# Binding the chloroplast translation initiation factor IF-1

A phenylalanine on a β-strand marks this binding site on chloroplast translation initiation factor IF-1, a surface formed by strands and neighbouring loops. The binder is an antibody Fv with heavy (VH) and light (VL) chains. All structures and binding effects here are computed, not measured.

Target sequence: MNKQGLFQMEGLVIESLPNAMFRVRLQNGFVILAHISGKIRRNYIRIIVGDRVLCELTPYDLTKGRIVYRQRSTPRP

Starting design: VH: EVQLVQSGGDLVQPGGSLRLSCAVSGFTLDDYLMTWVRQAPGRGLEWVSLIIDELNIGYADSVKGRFTISRDNSKNTLYLQMNSLRVEDTAVYYCARSSREIPKQQVFDYWGQGTLVTVSS VL: DIQMTQSPSALSASVGDRVTITCQASQDISNYLNWYQQKPGKAPKLLIYDASSLHTGVPSRFSGGGSGTDFTFTISSLQPEDIATYYCHQAYGVASTFGQGTKVELK

The predicted pose of the binder on its target:
């Protein structure tokens, strides 16, 4: 549920953390702590290290965000 | 009252080192994005470095590998360690703090007074 | 890095004139653009953040607009104390950048 003042940015999941939290390196260079959105959870989308994701960030803390979409990645060994 | 008081500027030779200090009062250093911005004589503003936390430290390409931003919360002081100094590093260096309304963004409403670093043979 | 092209580099205007400065980003930065005023020998002073939000205590004759790549800064009626150099600043990425500045002088 995006609200005014939010923006979206792509990132790479670099670490899986407890409680469905992840560290994501965004394309602008920031490393954020991200949680999955209710939509991701309701659709049973698994997020793992190496996934490319779309994150929603608030204007008030650029180091925190929410994973709202998992982009289809190219399979790698 | 928010204050940023700078010190550590000097005349140094190329290849030398210098540590700039930015002593703060009126706020908790960890709560804000802190930055260093420099201005060569007669030139515009150039971003040098920022720190939000240990995962979010950034450097301009021109200083990466030579400069280190750090903070000591017990002393309420931000530092810029400058190594392998070059003539083109000559500038007035400013520290600045992010605004209270958006403290984790690069929007700076409090600035130190500036300190001159001169790198010359 | 995101390049910021600011124009003009200098201008002369009379007291009461409308002054407009533009800033163009090399990529979409949404509204993450700030404007600073700097007088000789002084630290920069924040005027506008997030493209159009006026910082507390800044006179209403200052305004900003735009989003994406094209931004404007306007002084609706130039005052003698507005003589300064003005900088745009993109705050989209970790590596922020300033425009090269616009020196505003009295005619």
């Amino acid at each position: 549920m995006n609200k005014q003042g939010l923006f979206q940015m792509e990132g790479l999941v670099i670490e899986s953390l407890p409680n469905a939290m992840f560290r994501v390196r965004l394309q602008n260079g920031f490393v954020i702590l991200a949680h999955i959105s209710g939509k991701i959870r309701r659709n049973y989308i698994r997020i793992i290290v190496g996934d490319r994701v779309l994150c929603e960030l608030t204007p008030y803390d650029l180091t925190k965000g929410r994973i709202v979409y998992r982009q289809r990645s190219t399979p790698r060994p | 009252e928010v204050q940023l008081v700078q010190s550590g500027g000097d005349l140094v030779q190329p290849g030398g080192s210098l540590r700039l200090s930015c002593a703060v009062s009126g706020f908790t250093l960890d709560d804000y994005l802190m930055t260093w911005v420099r201005q060569a004589p007669g030139r515009g503003l150039e971003w040098v470095s920022l720190i939000i936390d240990e995962l979010n430290i950034g450097y301009a390409d021109s200083v990466k590998g030579r400069f280190t931003i750090s903070r000591d919360n017990s002393k309420n002081t931000l530092y810029l360690q400058m190594n392998s100094l070059r003539v083109e590093d000559t500038a007035v260096y400013y520290c600045a703090r992010s605004s209270r309304e958006i403290p984790k963004q690069q929007v700076f409403d409090y600035w130190g007074q500036g300190t001159l670093v001169t790198v010359s043979s | 890095d995101i390049q910021m092209t600011q124009s003009p580099s200098a201008l002369s205007a009379s007291v009461g004139d409308r002054v407009t400065i533009t800033c163009q980003a090399s990529q979409d930065i949404s509204n993450y653009l700030n404007w600073y005023q700097q007088k000789p020998g002084k630290a920069p002073k924040l005027l506008i953040y997030d493209a159009s939000s006026l910082h507390t205590g800044v006179p209403s004759r200052f305004s900003g607009g735009g989003s994406g790549t094209d931004f404007t800064f306007t002084i609706s009626s130039l005052q003698p104390e507005d003589i300064a150099t003005y900088y745009c600043h993109q705050a989209y990425g970790v590596a922020s950048t300033f425009g090269q500045g616009t020196k505003v002088e009295l005619k």

Numbering runs sequentially along each chain. Binder residues carry VH or VL, and unmarked residues belong to the target. Each variant is made from the best design so far, called the parent.

## Variant 1

Should I worry that VH D53V with VH I102E might wreck binding? VH Asp53 grazes Thr63, and VH Ile102 has no stable contact.

Yes, binding is predicted to worsen greatly. The variant cannot be placed reliably on the target, so contacts cannot explain the loss. The starting design remains the parent.

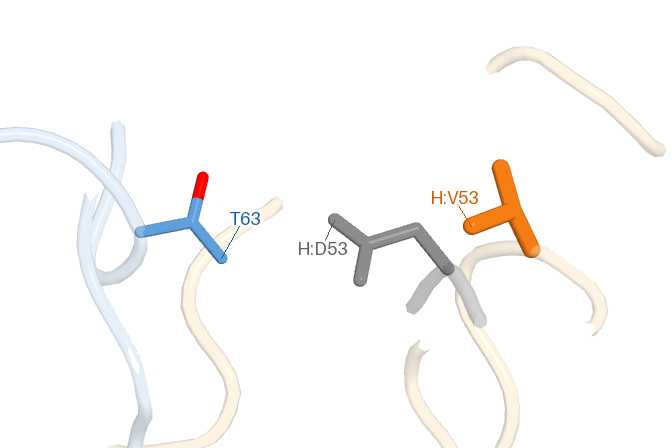
VH D53V near Thr63, overlaid on the parent's pose, with the old side chain gray, the new one orange and target residues blue. Only one of the repeated predictions is pictured each time, with dashes for its possible hydrogen bonds; a bond that most other predictions lack is treated as absent in the text.

## Variant 2

Could VH D31R with VH Q105F give a tighter hold? VH Asp31 makes no lasting contact, while VH Gln105 hydrogen-bonds to the Pro59 backbone and rests against Leu62.

Yes, a tighter hold is predicted, and this becomes the parent. VH Phe105 nestles among Phe7, Leu26, Asn28, Phe30, Leu57 and Leu62, while VH Arg31 finds no steady partner. The binder shifts, bringing VH Leu33 and VH Leu50 onto Phe30 and moving VH Lys104 from Asp61 to Phe7. VL Tyr92 loses its Met9 contact and its backbone hydrogen bond to Asn28. Burying a ring in this largely hydrophobic patch plausibly helps, although neither substitution is tested alone.

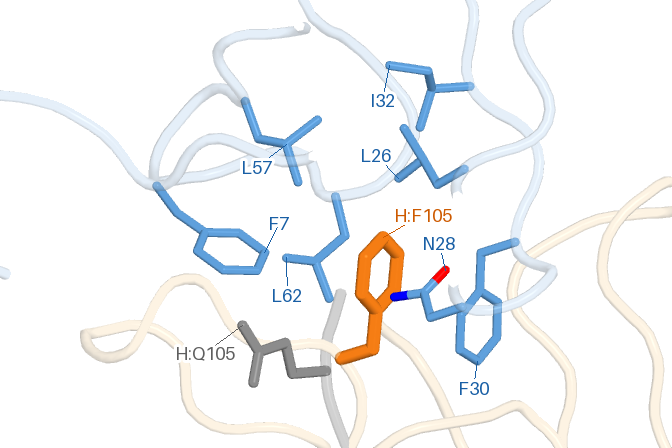
VH Q105F among Phe7, Leu26, Phe30, Leu57 and Leu62, with the old binder overlaid on the new pose.

## Variant 3

I need a binder at least as good as the parent. Does VH R100K with VH F105Q clear that bar? VH Arg100 brushes Pro59 and Tyr60, and VH Phe105 occupies the hydrophobic patch.

No, its predicted binding falls short, and the parent stays. Neither new side chain holds a contact. The binder shifts, separating VH Leu50 from Phe30 and VL Tyr32 from Met9, though VL Tyr92 settles against Asn28. Emptying the patch is a likely contributor.

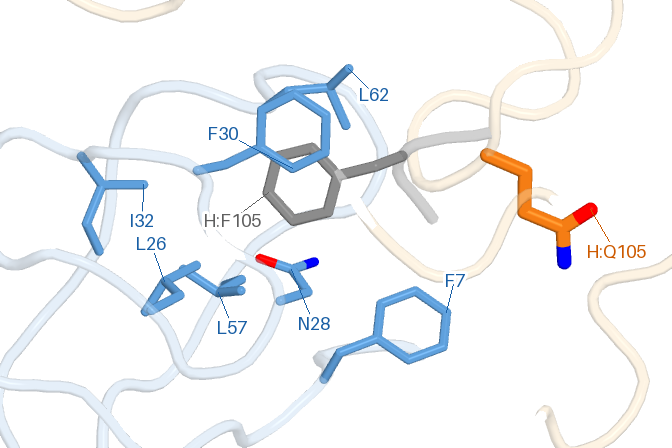
VH F105Q beside Phe7, Leu26, Phe30, Leu57 and Leu62.

## Variant 4

Is VH N56V with VH K104L a better, worse or equivalent binder? In CDR-H2, VH Asn56 lies against Phe30 and Val31 and hydrogen-bonds to the Val31 backbone. VH Lys104 touches Phe7.

It is predicted to be far worse and is dropped. No dependable binding arrangement emerges. Valine's side chain cannot form the asparagine's hydrogen bond, which may account for part of the loss.

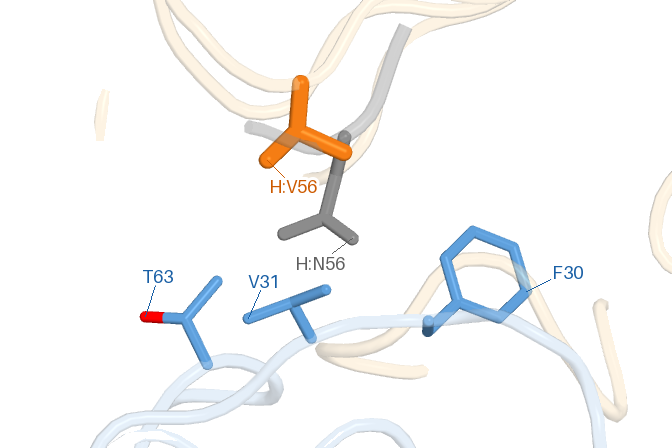
VH N56V near Phe30, Val31 and Thr63, overlaid on the parent's pose.

## Variant 5

Does binding go up, go down or stay flat after VH L29F with VL Y92L? VH Leu29 has no regular target contact, and VL Tyr92 only skims Gln27 and Asn28.

Predicted binding goes up, and both substitutions carry forward. VH Phe29 also lacks a partner, VL Leu92 grazes Asn28, and VL Tyr32 loses its packing against Met9. These contacts do not explain the gain.

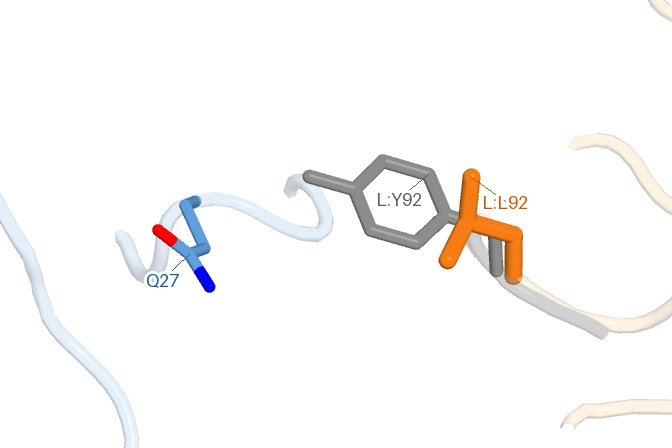
VL Y92L beside Gln27.

## Variant 6

Is there reason to fear VH R100K with VH E101R? In CDR-H3, VH Arg100 now hydrogen-bonds to the Tyr60 backbone, while VH Glu101 has no stable contact.

Yes, computed binding is far weaker, so the parent stands. The variant's position is uncertain. Lysine may fail to reproduce arginine's hydrogen bonding, or the adjacent charge reversal may disturb the loop.

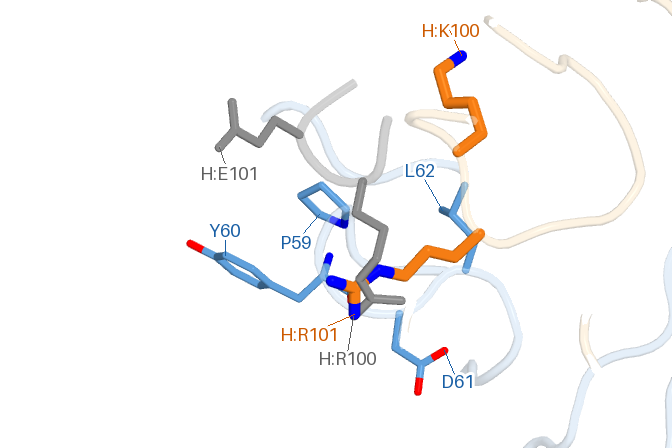
VH R100K and VH E101R near Pro59, Tyr60, Asp61 and Leu62, overlaid on the parent's pose.

## Variant 7

Might VH R31Y with VH N56D tighten the grip? VH Arg31 sits near the similarly charged Lys64, and VH Asn56 touches Phe30 and bonds to the Val31 backbone.

No, the modelled grip is much looser, and neither is kept. There is no trustworthy complex to inspect. Aspartate has asparagine's shape but adds charge and lacks the amide hydrogen-bond donor, which could suit this strand poorly.

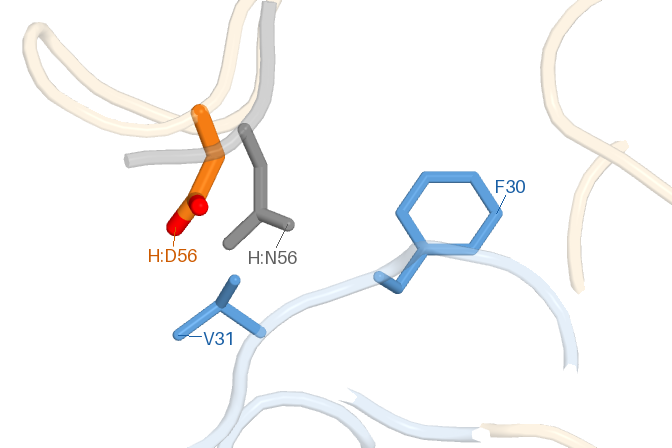
VH N56D near Phe30 and Val31, overlaid on the parent's pose.

## Variant 8

Does VH D53N with VH K104N at least match the parent? VH Asp53 lightly touches Thr63, and VH Lys104 now just brushes Phe7 and Leu62.

Yes, it surpasses the parent in predicted binding and replaces it. VH Asn53 still grazes Thr63, and VH Asn104 has no lasting contact. VH Arg100 gains packing against Pro59, and VH Arg31 leaves Lys64. Meanwhile VH Phe105 loses Leu26, and VL Tyr32 loses Phe7. The benefit may be indirect, through less repulsion and a better-seated CDR-H3.

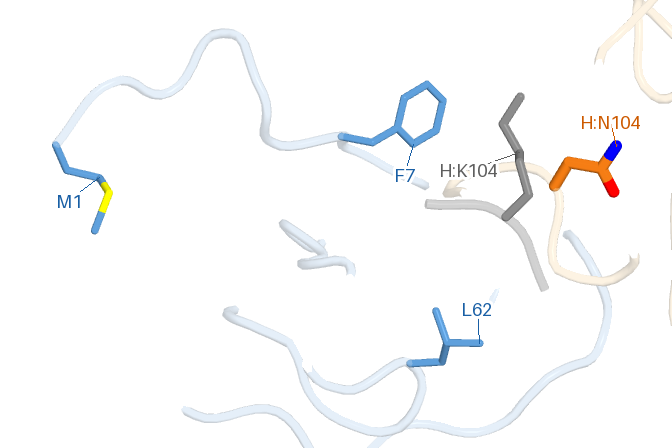
VH K104N near Met1, Phe7 and Leu62.

## Variant 9

How does VH F105I with VL V94Y rate: better, worse or equivalent? VH Phe105 presses against Phe30, Leu57 and Leu62. VL Val94, in CDR-L3, touches Gly29 and Phe30 and shares a backbone-to-backbone hydrogen bond with Asn28.

It rates far worse in predicted binding and is set aside. VH Ile105 holds no contact, and VL Tyr94 keeps the packing but loses the hydrogen bond. The parent's salt bridge from VH Arg31 to Asp61 also goes, as does packing by VH Ile52 on Thr63 and VH Arg100 on Pro59. Isoleucine, though hydrophobic, may lack the ring's reach, while tyrosine's bulk may displace the backbone.

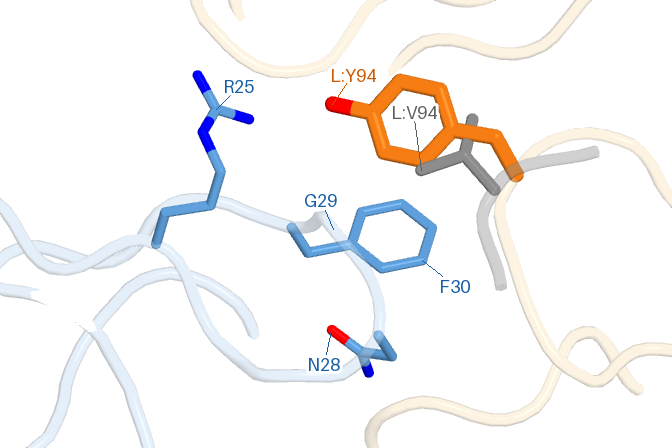
VL V94Y beside Arg25, Asn28, Gly29 and Phe30.

## Variant 10

Up, down or flat: where does binding go after VH L33P with VL Y32F? VH Leu33, in CDR-H1, leans on Phe30, and VL Tyr32 skims Met9.

Computed binding goes sharply down, so the parent stays. VH Pro33 loses Phe30, and VL Phe32 only brushes Gln27. The Asp61 salt bridge and VH Arg100's packing on Pro59 also disappear. Proline probably covers less surface and may distort the backbone, though its share of the loss is unknown.

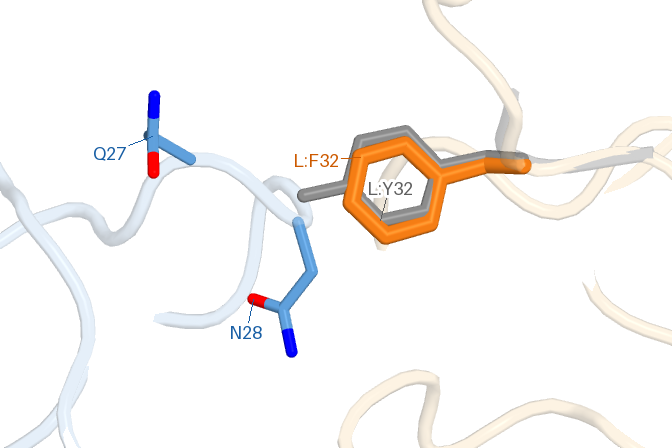
VL Y32F near Gln27 and Asn28, with the old binder overlaid on the new pose.

## Variant 11

Should VH L33Y with VH N56F worry me? Both original residues touch Phe30, and VH Asn56 also bonds to the Val31 backbone.

Yes, binding is expected to suffer badly, and the variant is discarded. It finds no convincing placement. Two added rings may crowd Phe30, and phenylalanine cannot replace the side-chain hydrogen bond.

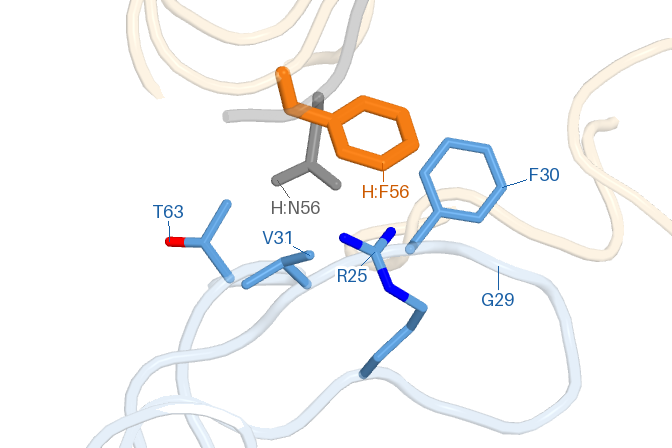
VH N56F near Gly29, Phe30, Val31 and Thr63, overlaid on the parent's pose.

## Variant 12

Can VH N56P with VH I102R strengthen the hold? VH Asn56 engages Phe30 and Val31, while VH Ile102 now lies against Phe7, Leu57, Thr58 and Pro59.

No, the predicted hold is far looser, leaving the parent in place. The new contacts cannot be assigned reliably. Proline removes the amide that bonds to Val31, and arginine brings charge to a mostly nonpolar surface, so either could be responsible.

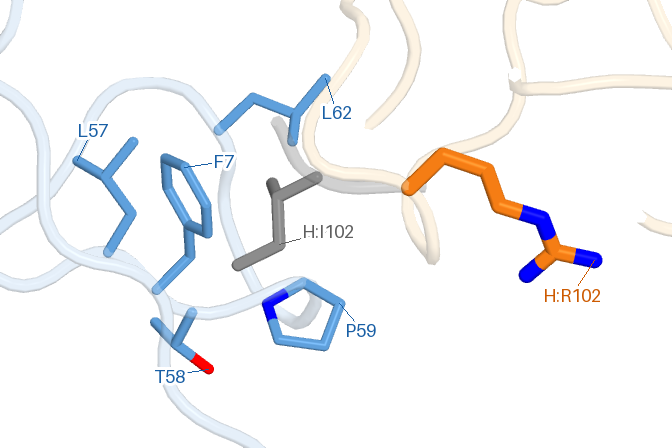
VH I102R near Phe7, Leu57, Thr58 and Pro59, overlaid on the parent's pose.

## Variant 13

Does VH R100E with VH Q106N meet the parent's standard? VH Arg100 hydrogen-bonds to the backbones of Pro59 and Tyr60 and rests against both residues and Leu62. VH Gln106 grazes Phe30.

No, predicted binding falls far short, and the pair is dropped. VH Glu100 has no stable contact, while VH Asn106 still grazes Phe30. VH Pro103 gains Pro59, but the Asp61 salt bridge breaks. Glutamate's side chain cannot donate hydrogen bonds to backbone carbonyls, which likely loosens the hold on this loop.

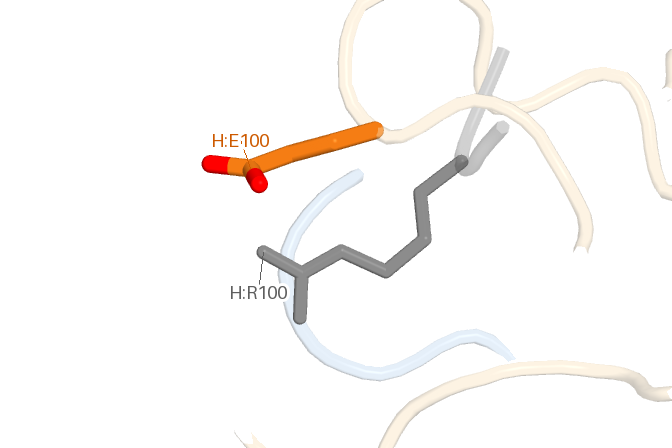
VH R100E, with the old binder overlaid on the new pose.

## Variant 14

Does VH L55R with VH F105Q make a better, worse or equivalent binder? VH Leu55 rests on Arg23 and Val31, and VH Phe105 on Phe30, Leu57 and Leu62.

The prediction is a much worse binder, so the parent remains. No reliable complex emerges. The new arginine may repel Arg23, and glutamine again removes the ring from the hydrophobic patch.

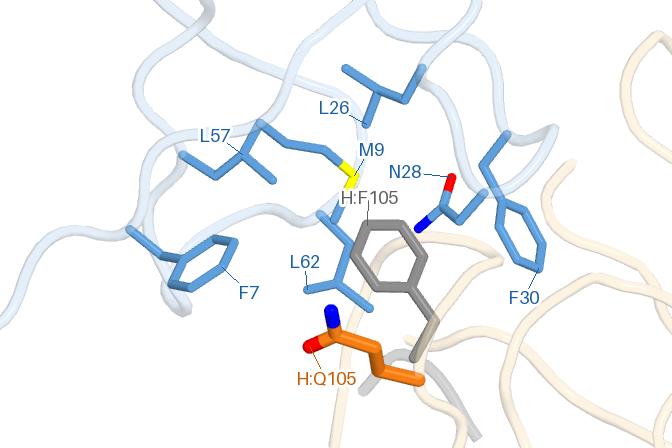
VH F105Q near Phe7, Phe30, Leu57 and Leu62, overlaid on the parent's pose.

## Variant 15

Will binding rise, fall or hold level after VH L50Y with VH L55I? VH Leu50 touches Phe30, and VH Leu55 touches Arg23 and Val31.

Modelled binding falls steeply, and neither is retained. How the variant sits is unclear. Tyrosine may be too large beside Phe30, and isoleucine's branching near the backbone may fit poorly, but the effects cannot be separated.

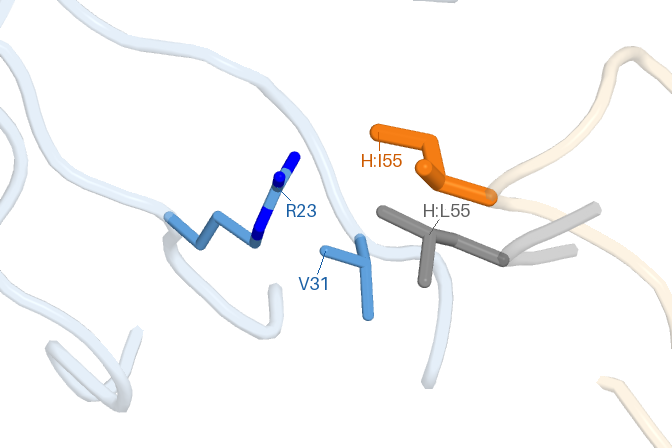
VH L55I beside Arg23 and Val31.

## Variant 16

Should I be concerned about VH N53G with VH P103F? VH Asn53 brushes Thr63, and VH Pro103 sits against Phe7.

Yes, binding is predicted to weaken greatly, and the parent stands. VH Gly53 holds no contact, while VH Phe103 reaches Met1, Phe7, Leu57, Thr58, Pro59 and Leu62. VH Arg100 loses its packing on Pro59. The contacts hardly explain so large a drop, though removing a proline and adding a glycine may leave both loops too flexible.

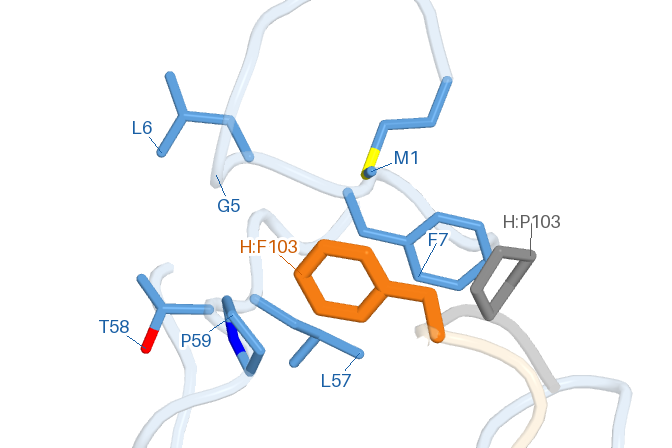
VH P103F near Met1, Phe7, Leu57, Thr58 and Pro59.

## Variant 17

Could VH L55S with VL G93E grip more tightly? VH Leu55 spans Arg23 and Val31, while VL Gly93 skims Asn28 and Phe30.

No, a much looser grip is predicted, and the variant is set aside. VH Ser55 keeps only Val31, and VL Glu93 just brushes Asn28. VH Gln106 settles onto Phe30, but VH Arg100 loses its packing on Pro59. Serine seems too short to reach Arg23, and glutamate may strain a position suited to glycine.

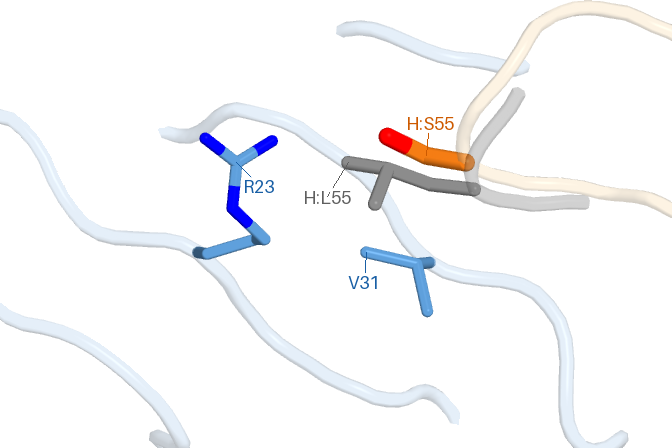
VH L55S beside Arg23 and Val31.

## Variant 18

Is VH L33F with VH R100K at least as good as the parent? VH Leu33 touches Phe30, and VH Arg100 lies against Pro59, Tyr60 and Leu62, bonding to the first two's backbones.

No, its computed binding is far below the parent's, and it is not kept. Its placement is unreliable. Lysine preserves the charge but lacks arginine's broad hydrogen-bonding group, which may matter here, and phenylalanine may crowd Phe30.

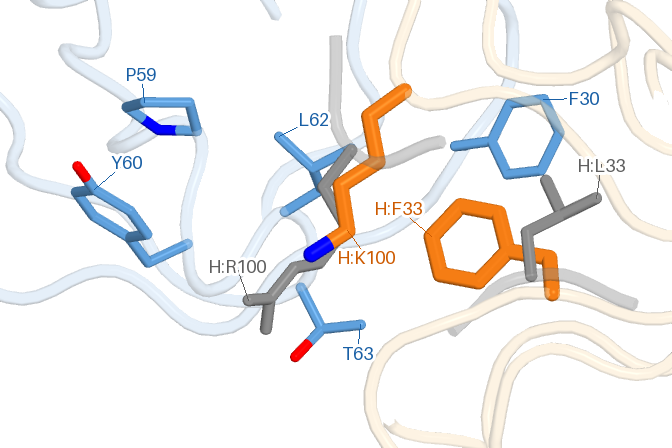
VH R100K and VH L33F near Phe30, Pro59, Tyr60, Leu62 and Thr63.

## What the target wants

Variant 8 is the best design, with far better predicted binding than the start and a confidently modelled interface. It carries VH L29F, D31R, D53N, K104N and Q105F, plus VL Y92L.

Final design: VH: EVQLVQSGGDLVQPGGSLRLSCAVSGFTFDRYLMTWVRQAPGRGLEWVSLIINELNIGYADSVKGRFTISRDNSKNTLYLQMNSLRVEDTAVYYCARSSREIPNFQVFDYWGQGTLVTVSS VL: DIQMTQSPSALSASVGDRVTITCQASQDISNYLNWYQQKPGKAPKLLIYDASSLHTGVPSRFSGGGSGTDFTFTISSLQPEDIATYYCHQALGVASTFGQGTKVELK

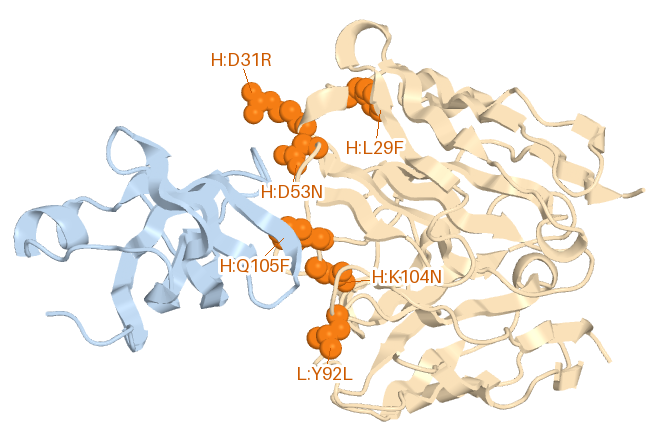
The whole final complex, with the target pale blue, the binder pale orange and side chains that differ from the start as orange spheres.

Because the substitutions come in pairs, preferences at single positions are inferences. The predictions favor a hydrophobic collar around Phe30: an aromatic VH Phe105 that also reaches Leu57 and Leu62, with aliphatic VH Leu33, VH Leu50, VH Ile52 and VL Val94. Nonpolar VH Ile102 and VH Pro103 cover Phe7, while VH Leu55 spans Arg23 and Val31.

They also favor hydrogen bonds to the target's backbone, from the VH Asn56 amide to Val31, from VH Arg100 to Pro59 and Tyr60, and from the VL Val94 backbone to Asn28. VH Arg31 adds a salt bridge to Asp61.

Every variant that replaces VH Leu33, VH Leu55, VH Asn56, VH Arg100 or VH Phe105 is predicted to bind worse, even when the replacement looks conservative. The predictions therefore argue against crowding Phe30 with further rings, putting charge on the nonpolar contacts, or giving up the bonds to the target's backbone.